User: The target is a bacterial PTS EIIB type-4 domain-containing protein: MQQYLCCIRDTVCTTQGMMDLRLVRVDDRFIHGQILEAWIPYLGADGVVIINDRLSSDEFQKSIMEMALPDRIAFKVSSVDDAPKLKDNGLFKDKKVLIIVSSLMDAFNIYNRGITFNRLNIGNLKVHNGSYQLSFSVWVDSKDIEIIKSLMAEGVYVAVQSVPREREINVGDILEMIKL

The starting nanobody is: EVQLVESGGGLVQAGGSLRLFCAASGFLFDYLPWAWLRQAPGKRREWVADIDSNGNTDYADSVKDRFTISRDNAKNTVSLQMNSLKPEDTAIYFCARLRPASIFVNSPSKYEVVYWGQGTQVTVSS

How does it sit?

Model: All structures and binding effects here come from calculations on predicted complexes, not from measurements. Numbering is sequential along each chain, not by an antibody scheme.

In the binder's CDR1 loop, Phe27, Leu28, Tyr31 and Leu32 cover a helical target patch around Met105, Phe108 and Ile147. In CDR3, Arg97 and Arg99 form salt bridges with target Glu154. Binder Ile103 lies against target Pro84, Lys87, Gly114 and Ile115, and binder Phe104 against target Met19, Leu21 and Ile115.

User: What does Arg97Tyr/Arg99Gln do to the binder?

Model: It is strongly disfavored by the calculation. Besides pairing with target Glu154, the arginines hydrogen-bond to target Ser150 and Tyr111. The variant has no reliable pose, but neutral replacements cannot form salt bridges, a likely cost. The start remains the baseline.

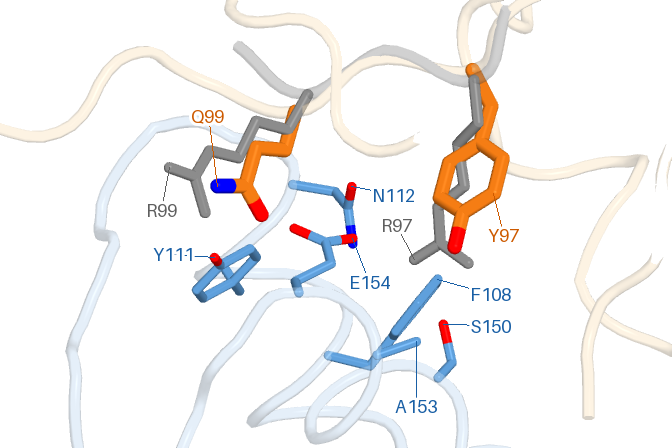
Arg97Tyr/Arg99Gln overlaid on the baseline pose near target Tyr111, Ser150 and Glu154, with old side chains gray, new ones orange and target residues blue. Here and below, any dashes link polar atoms that lie close in one sampled model; the discussion ignores those that don't recur across predictions.

User: And Leu28Ala/Val105Ile?

Model: The predicted effect is strongly negative, and the binder's placement becomes uncertain. Binder Leu28 touches target Phe108, Glu146 and Ile147, whereas Val105 has no consistent partner. Lost leucine packing is plausible, though this step cannot separate the substitutions.

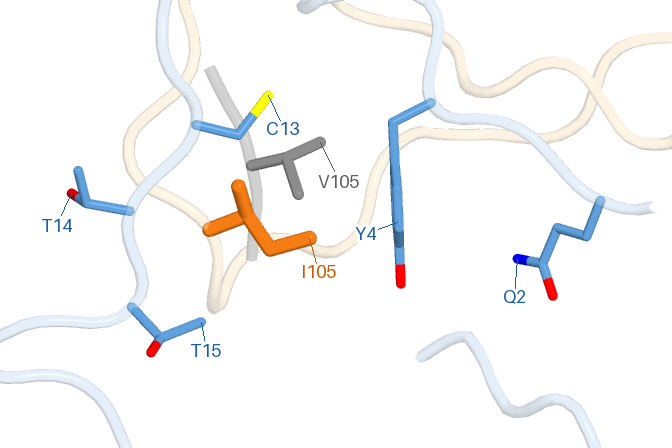
Val105Ile near target Thr14 and Thr15.

User: What about Ser102Asn/Val105Thr?

Model: This pair is predicted to stabilize the complex and becomes the baseline. Binder Asn102 keeps serine's hydrogen bond to target Thr116 and adds one to its backbone, while the previously idle position 105 meets target Thr14 and Thr15. Either could contribute.

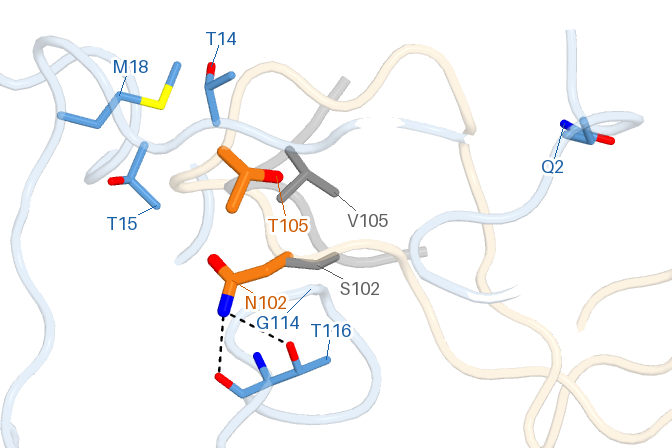
Ser102Asn/Val105Thr with target Thr14, Thr15 and Thr116.

User: How does Phe27Tyr/Tyr111Val compare?

Model: The predicted effect is about neutral, so the baseline stays. In a shifted pose, binder residue 27 goes from grazing target Glu146 to resting against Lys149 and Ser150, while binder Arg97 loses its bonds to that serine, perhaps an even trade. The binder's own Tyr111 has only a marginal contact to lose, with target Cys6.

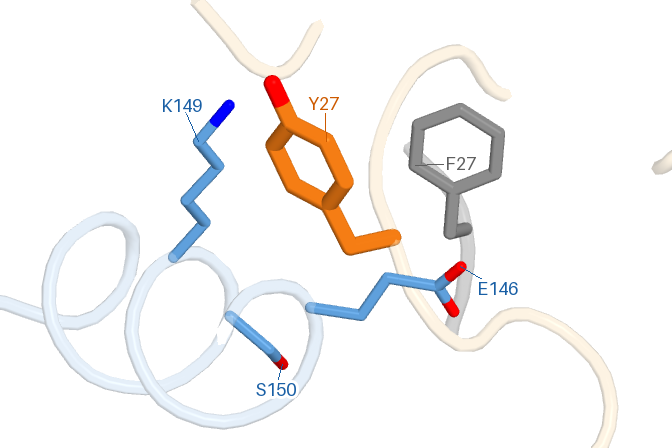
Phe27Tyr beside target Glu146, Lys149 and Ser150.

User: And Asn102Asp alone?

Model: It is disfavored by the calculation. Aspartate still bonds to target Thr116, but no longer to its backbone, and the pose moves. Exchanging an amide, which can donate hydrogen bonds, for a negative charge may suit this spot poorly.

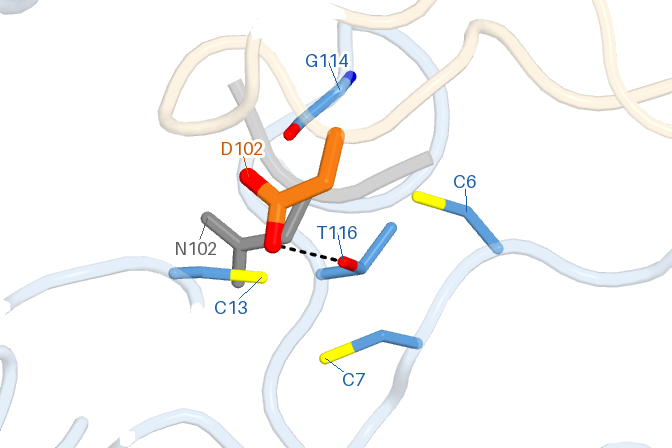
Asn102Asp near target Gly114 and Thr116.

User: What happens with Pro108Gln?

Model: The substitution is predicted to destabilize the complex. Proline rests against target Thr11, whereas glutamine finds no lasting contact. The proline ring may also help hold the loop's shape.

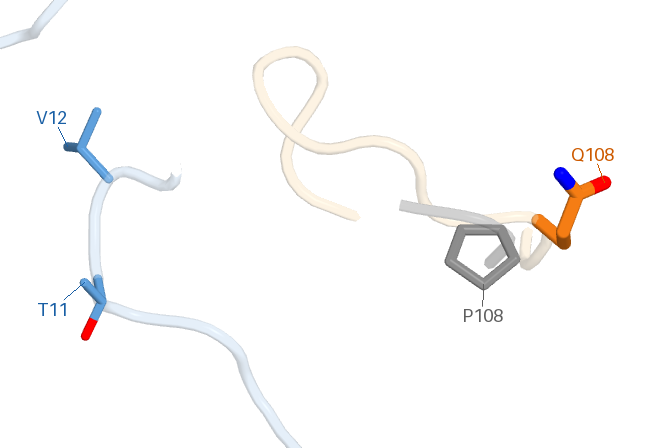
Pro108Gln beside target Thr11 and Val12.

User: How about Leu98His/Ser107Val?

Model: The predicted effect is negative. Valine sits more fully against target Cys13 than serine does, but histidine drops leucine's faint contact with target Glu154. Binder Arg97 also switches its hydrogen bonding from target Ser150 to Asn112. These contacts give no clear cause.

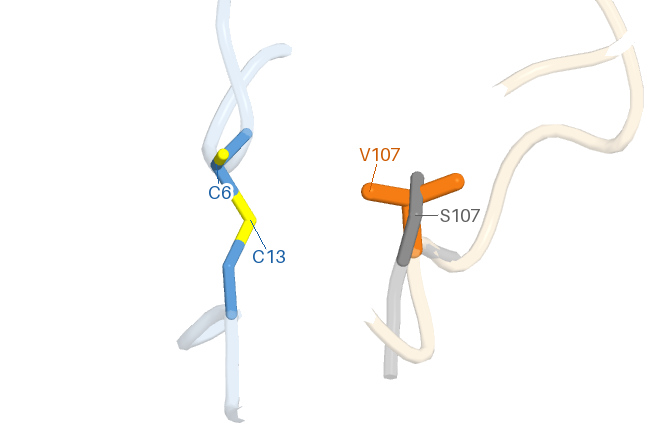
Ser107Val near target Cys6 and Cys13.

User: And Tyr31Gly/Ile103Phe?

Model: This step is heavily disfavored by the calculation, with no dependable pose. Glycine removes the ring that meets target Phe108. Phenylalanine may crowd the site where isoleucine nestles and makes a backbone hydrogen bond to target Gly114.

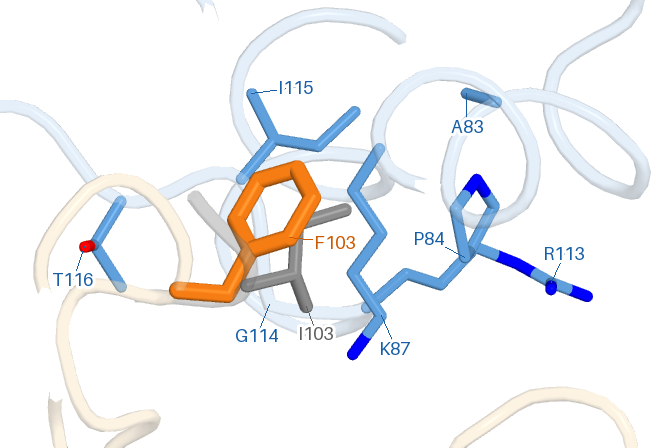
Ile103Phe among target Pro84, Lys87, Gly114 and Ile115.

User: What does Arg97Leu/Ala101Ile do?

Model: It is predicted to destabilize the complex greatly, leaving the pose unresolved. Leucine cannot reproduce arginine's bonds to target Ser150 and Glu154. Alanine only brushes target Gly114, but a bulkier isoleucine might not fit there.

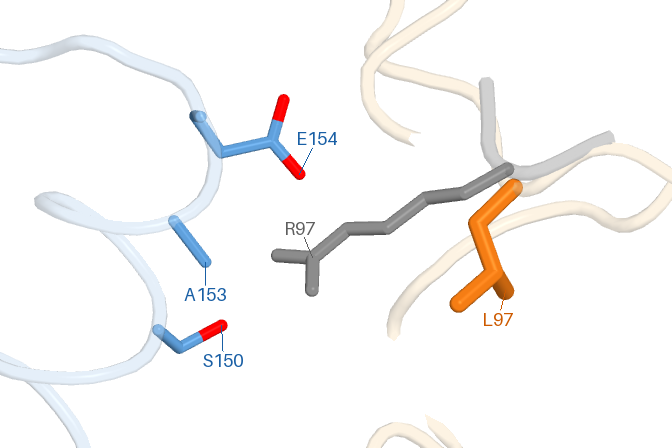
Arg97Leu overlaid on the baseline pose near target Ser150 and Glu154.

User: And Asp58Asn/Lys110Asn?

Model: The pair is disfavored by the calculation. Neither original residue steadily touches the target. Binder Asn58 now meets target Arg9 and binder Asn110 grazes it, but hydrogen bonds to the backbones of target Ser150 and Thr116 disappear, possibly outweighing the gains.

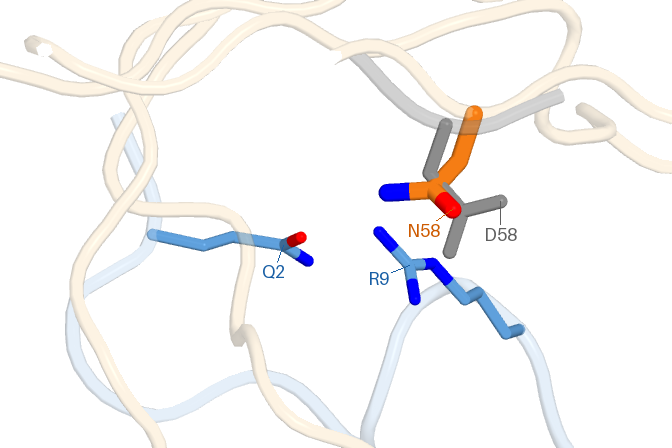
Asp58Asn near target Gln2 and Arg9.

User: What about Pro100Gly?

Model: The predicted effect is positive, and glycine joins the baseline. Proline lies against target Asn112 and Gly114, whereas glycine makes a backbone-to-backbone hydrogen bond with Asn112. Its flexibility and the NH that proline lacks probably allow this. The pose shifts, bringing binder Phe27 against target Met105, Lys143 and Ile147.

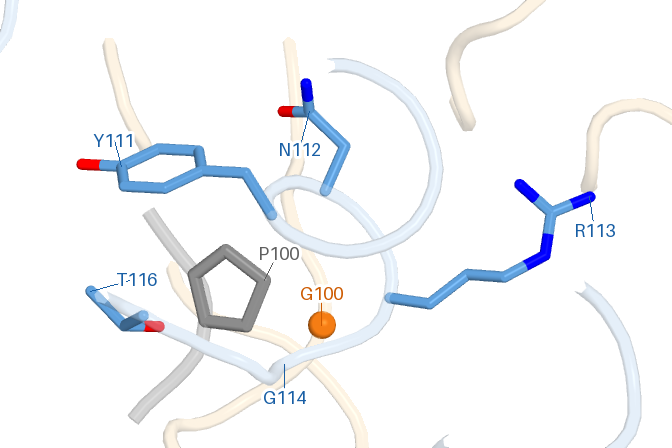
Pro100Gly beside target Asn112, Arg113 and Gly114.

User: How does Gly100Ser/Ala101Asn fare?

Model: It is predicted to destabilize the complex. Serine bonds to the backbone of target Asn112 and touches Arg113, but glycine's backbone-to-backbone link is gone. Asparagine, like alanine, only skims target Gly114. The pose moves and binder Phe104 leaves target Leu21, which may contribute.

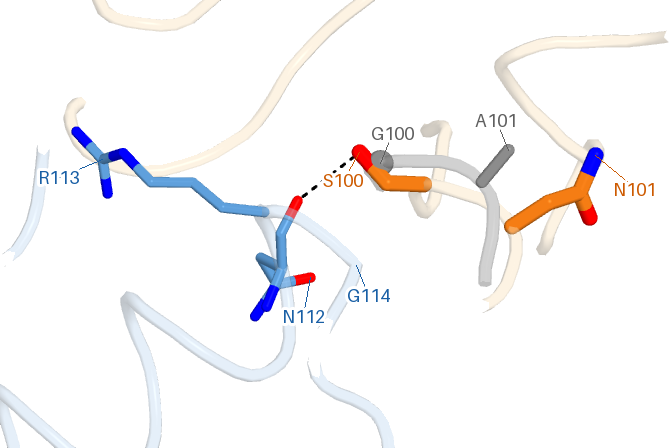
Gly100Ser/Ala101Asn with target Asn112, Arg113 and Gly114.

User: And Tyr31Asn/Phe104Gly?

Model: Here the predicted effect is strongly negative. Asparagine keeps tyrosine's contacts with target Met105 and Phe108 and adds a hydrogen bond to Asn109. Glycine gains a backbone bond to target Gln16 but gives up the ring's packing against Met19, Leu21 and Ile115. Binder Phe27 also loses contacts as the pose shifts. New polar bonds apparently cannot replace that hydrophobic burial.

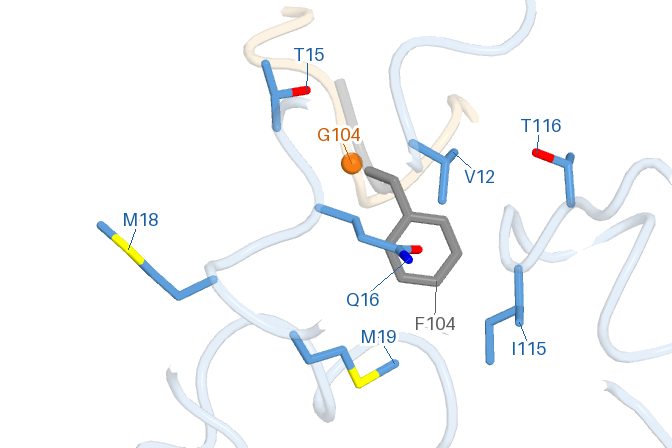
Phe104Gly near target Gln16, Met19 and Ile115.

User: What about Phe27Asn?

Model: This single substitution is strongly disfavored by the calculation. Phenylalanine spans target Met105, Lys143, Glu146 and Ile147. No trustworthy pose emerges, but a small amide probably cannot cover those side chains' nonpolar parts as a ring does.

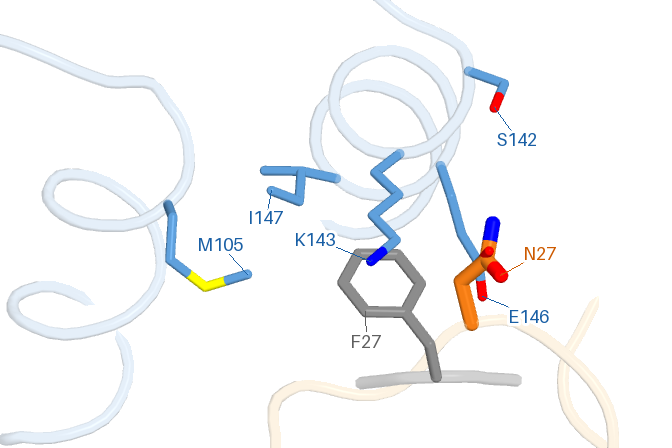
Phe27Asn overlaid on the baseline pose near target Met105, Lys143 and Ile147.

User: And Leu28Trp/Arg99Tyr?

Model: Together they are predicted to destabilize the complex severely, and the binder cannot be placed reliably. Tryptophan may be too large for leucine's place by target Phe108 and Ile147, while tyrosine forfeits arginine's salt bridge to target Glu154.

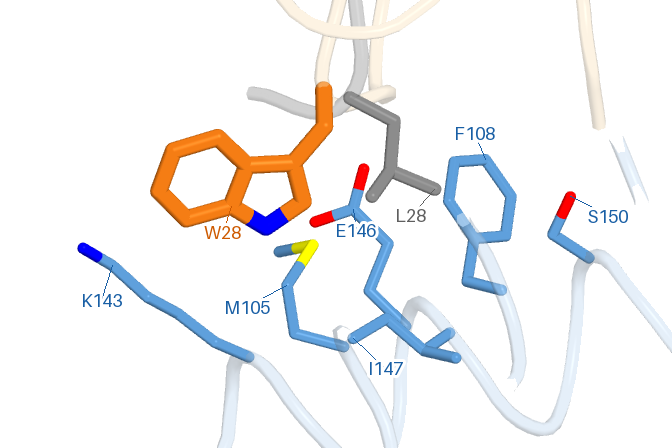
Leu28Trp overlaid on the baseline pose near target Phe108, Glu146 and Ile147.

User: What does Tyr31Leu/Gly100Asn do?

Model: The predicted effect is strongly negative. Leucine retains contact with target Met105 and Phe108, and asparagine keeps the backbone bond to target Asn112 while adding contact with Arg113. Binder Phe104 loses target Leu21, but such modest changes do not explain so large an effect.

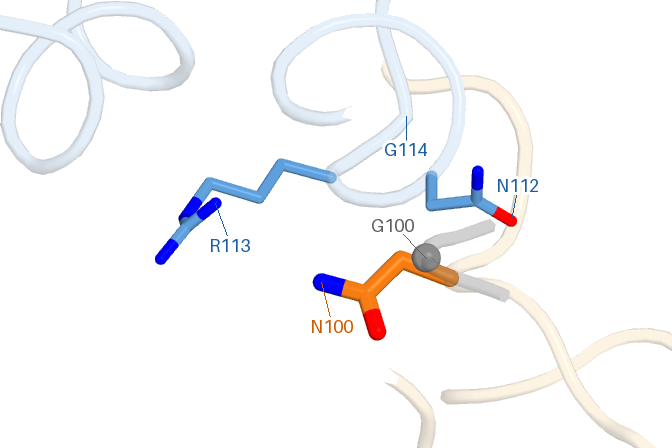
Gly100Asn beside target Asn112, Arg113 and Gly114.

User: And Ser53Ile/Asn102Ser?

Model: This step is favored by the calculation and becomes the baseline. In the preceding pose, binder Asn102 merely rests against target Thr116, and serine adds a hydrogen bond. Binder residue 53 only grazes target Arg113 either way, while binder Phe104 gains target Met18. Neither substitution can be credited alone.

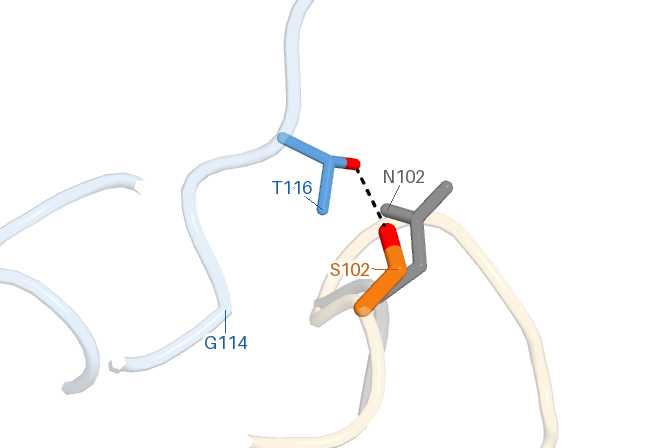
Asn102Ser near target Gly114 and Thr116.

User: Which design comes out best overall?

Model: The one carrying Ser53Ile/Pro100Gly/Val105Thr, with position 102 back at serine. The calculation strongly favors it over the start, and its interface is confidently predicted.

Its sequence is: EVQLVESGGGLVQAGGSLRLFCAASGFLFDYLPWAWLRQAPGKRREWVADIDINGNTDYADSVKDRFTISRDNAKNTVSLQMNSLKPEDTAIYFCARLRGASIFTNSPSKYEVVYWGQGTQVTVSS

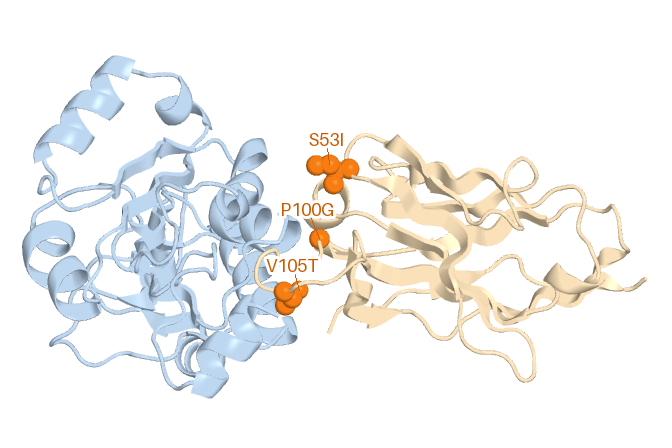
The final complex, with the target pale blue, the binder pale orange and side chains that differ from the start as orange spheres.

User: What does this target want from a binder?

Model: The predictions favor two hydrophobic anchors with polar contacts between them. In CDR1, that means an aromatic ring at 27, with Leu28, Tyr31 and Leu32, covering target Met105, Phe108 and Ile147. In CDR3, it means Ile103 and Phe104 around target Ile115.

Between them, the predictions favor binder arginines at 97 and 99 for target Glu154, and glycine at 100 for the backbone of target Asn112. A small, neutral hydrogen-bonding residue at binder position 102 suits target Thr116, with serine and asparagine each appearing in a favored pair. Proline is preferred to glutamine at binder position 108.

They argue against shrinking or enlarging the anchors substantially, neutralizing the arginines, adding a side chain at 100 or placing aspartate at 102. Single substitutions support the preferences at 27, 100, 102 and 108, while the rest are inferred from paired changes and modelled contacts.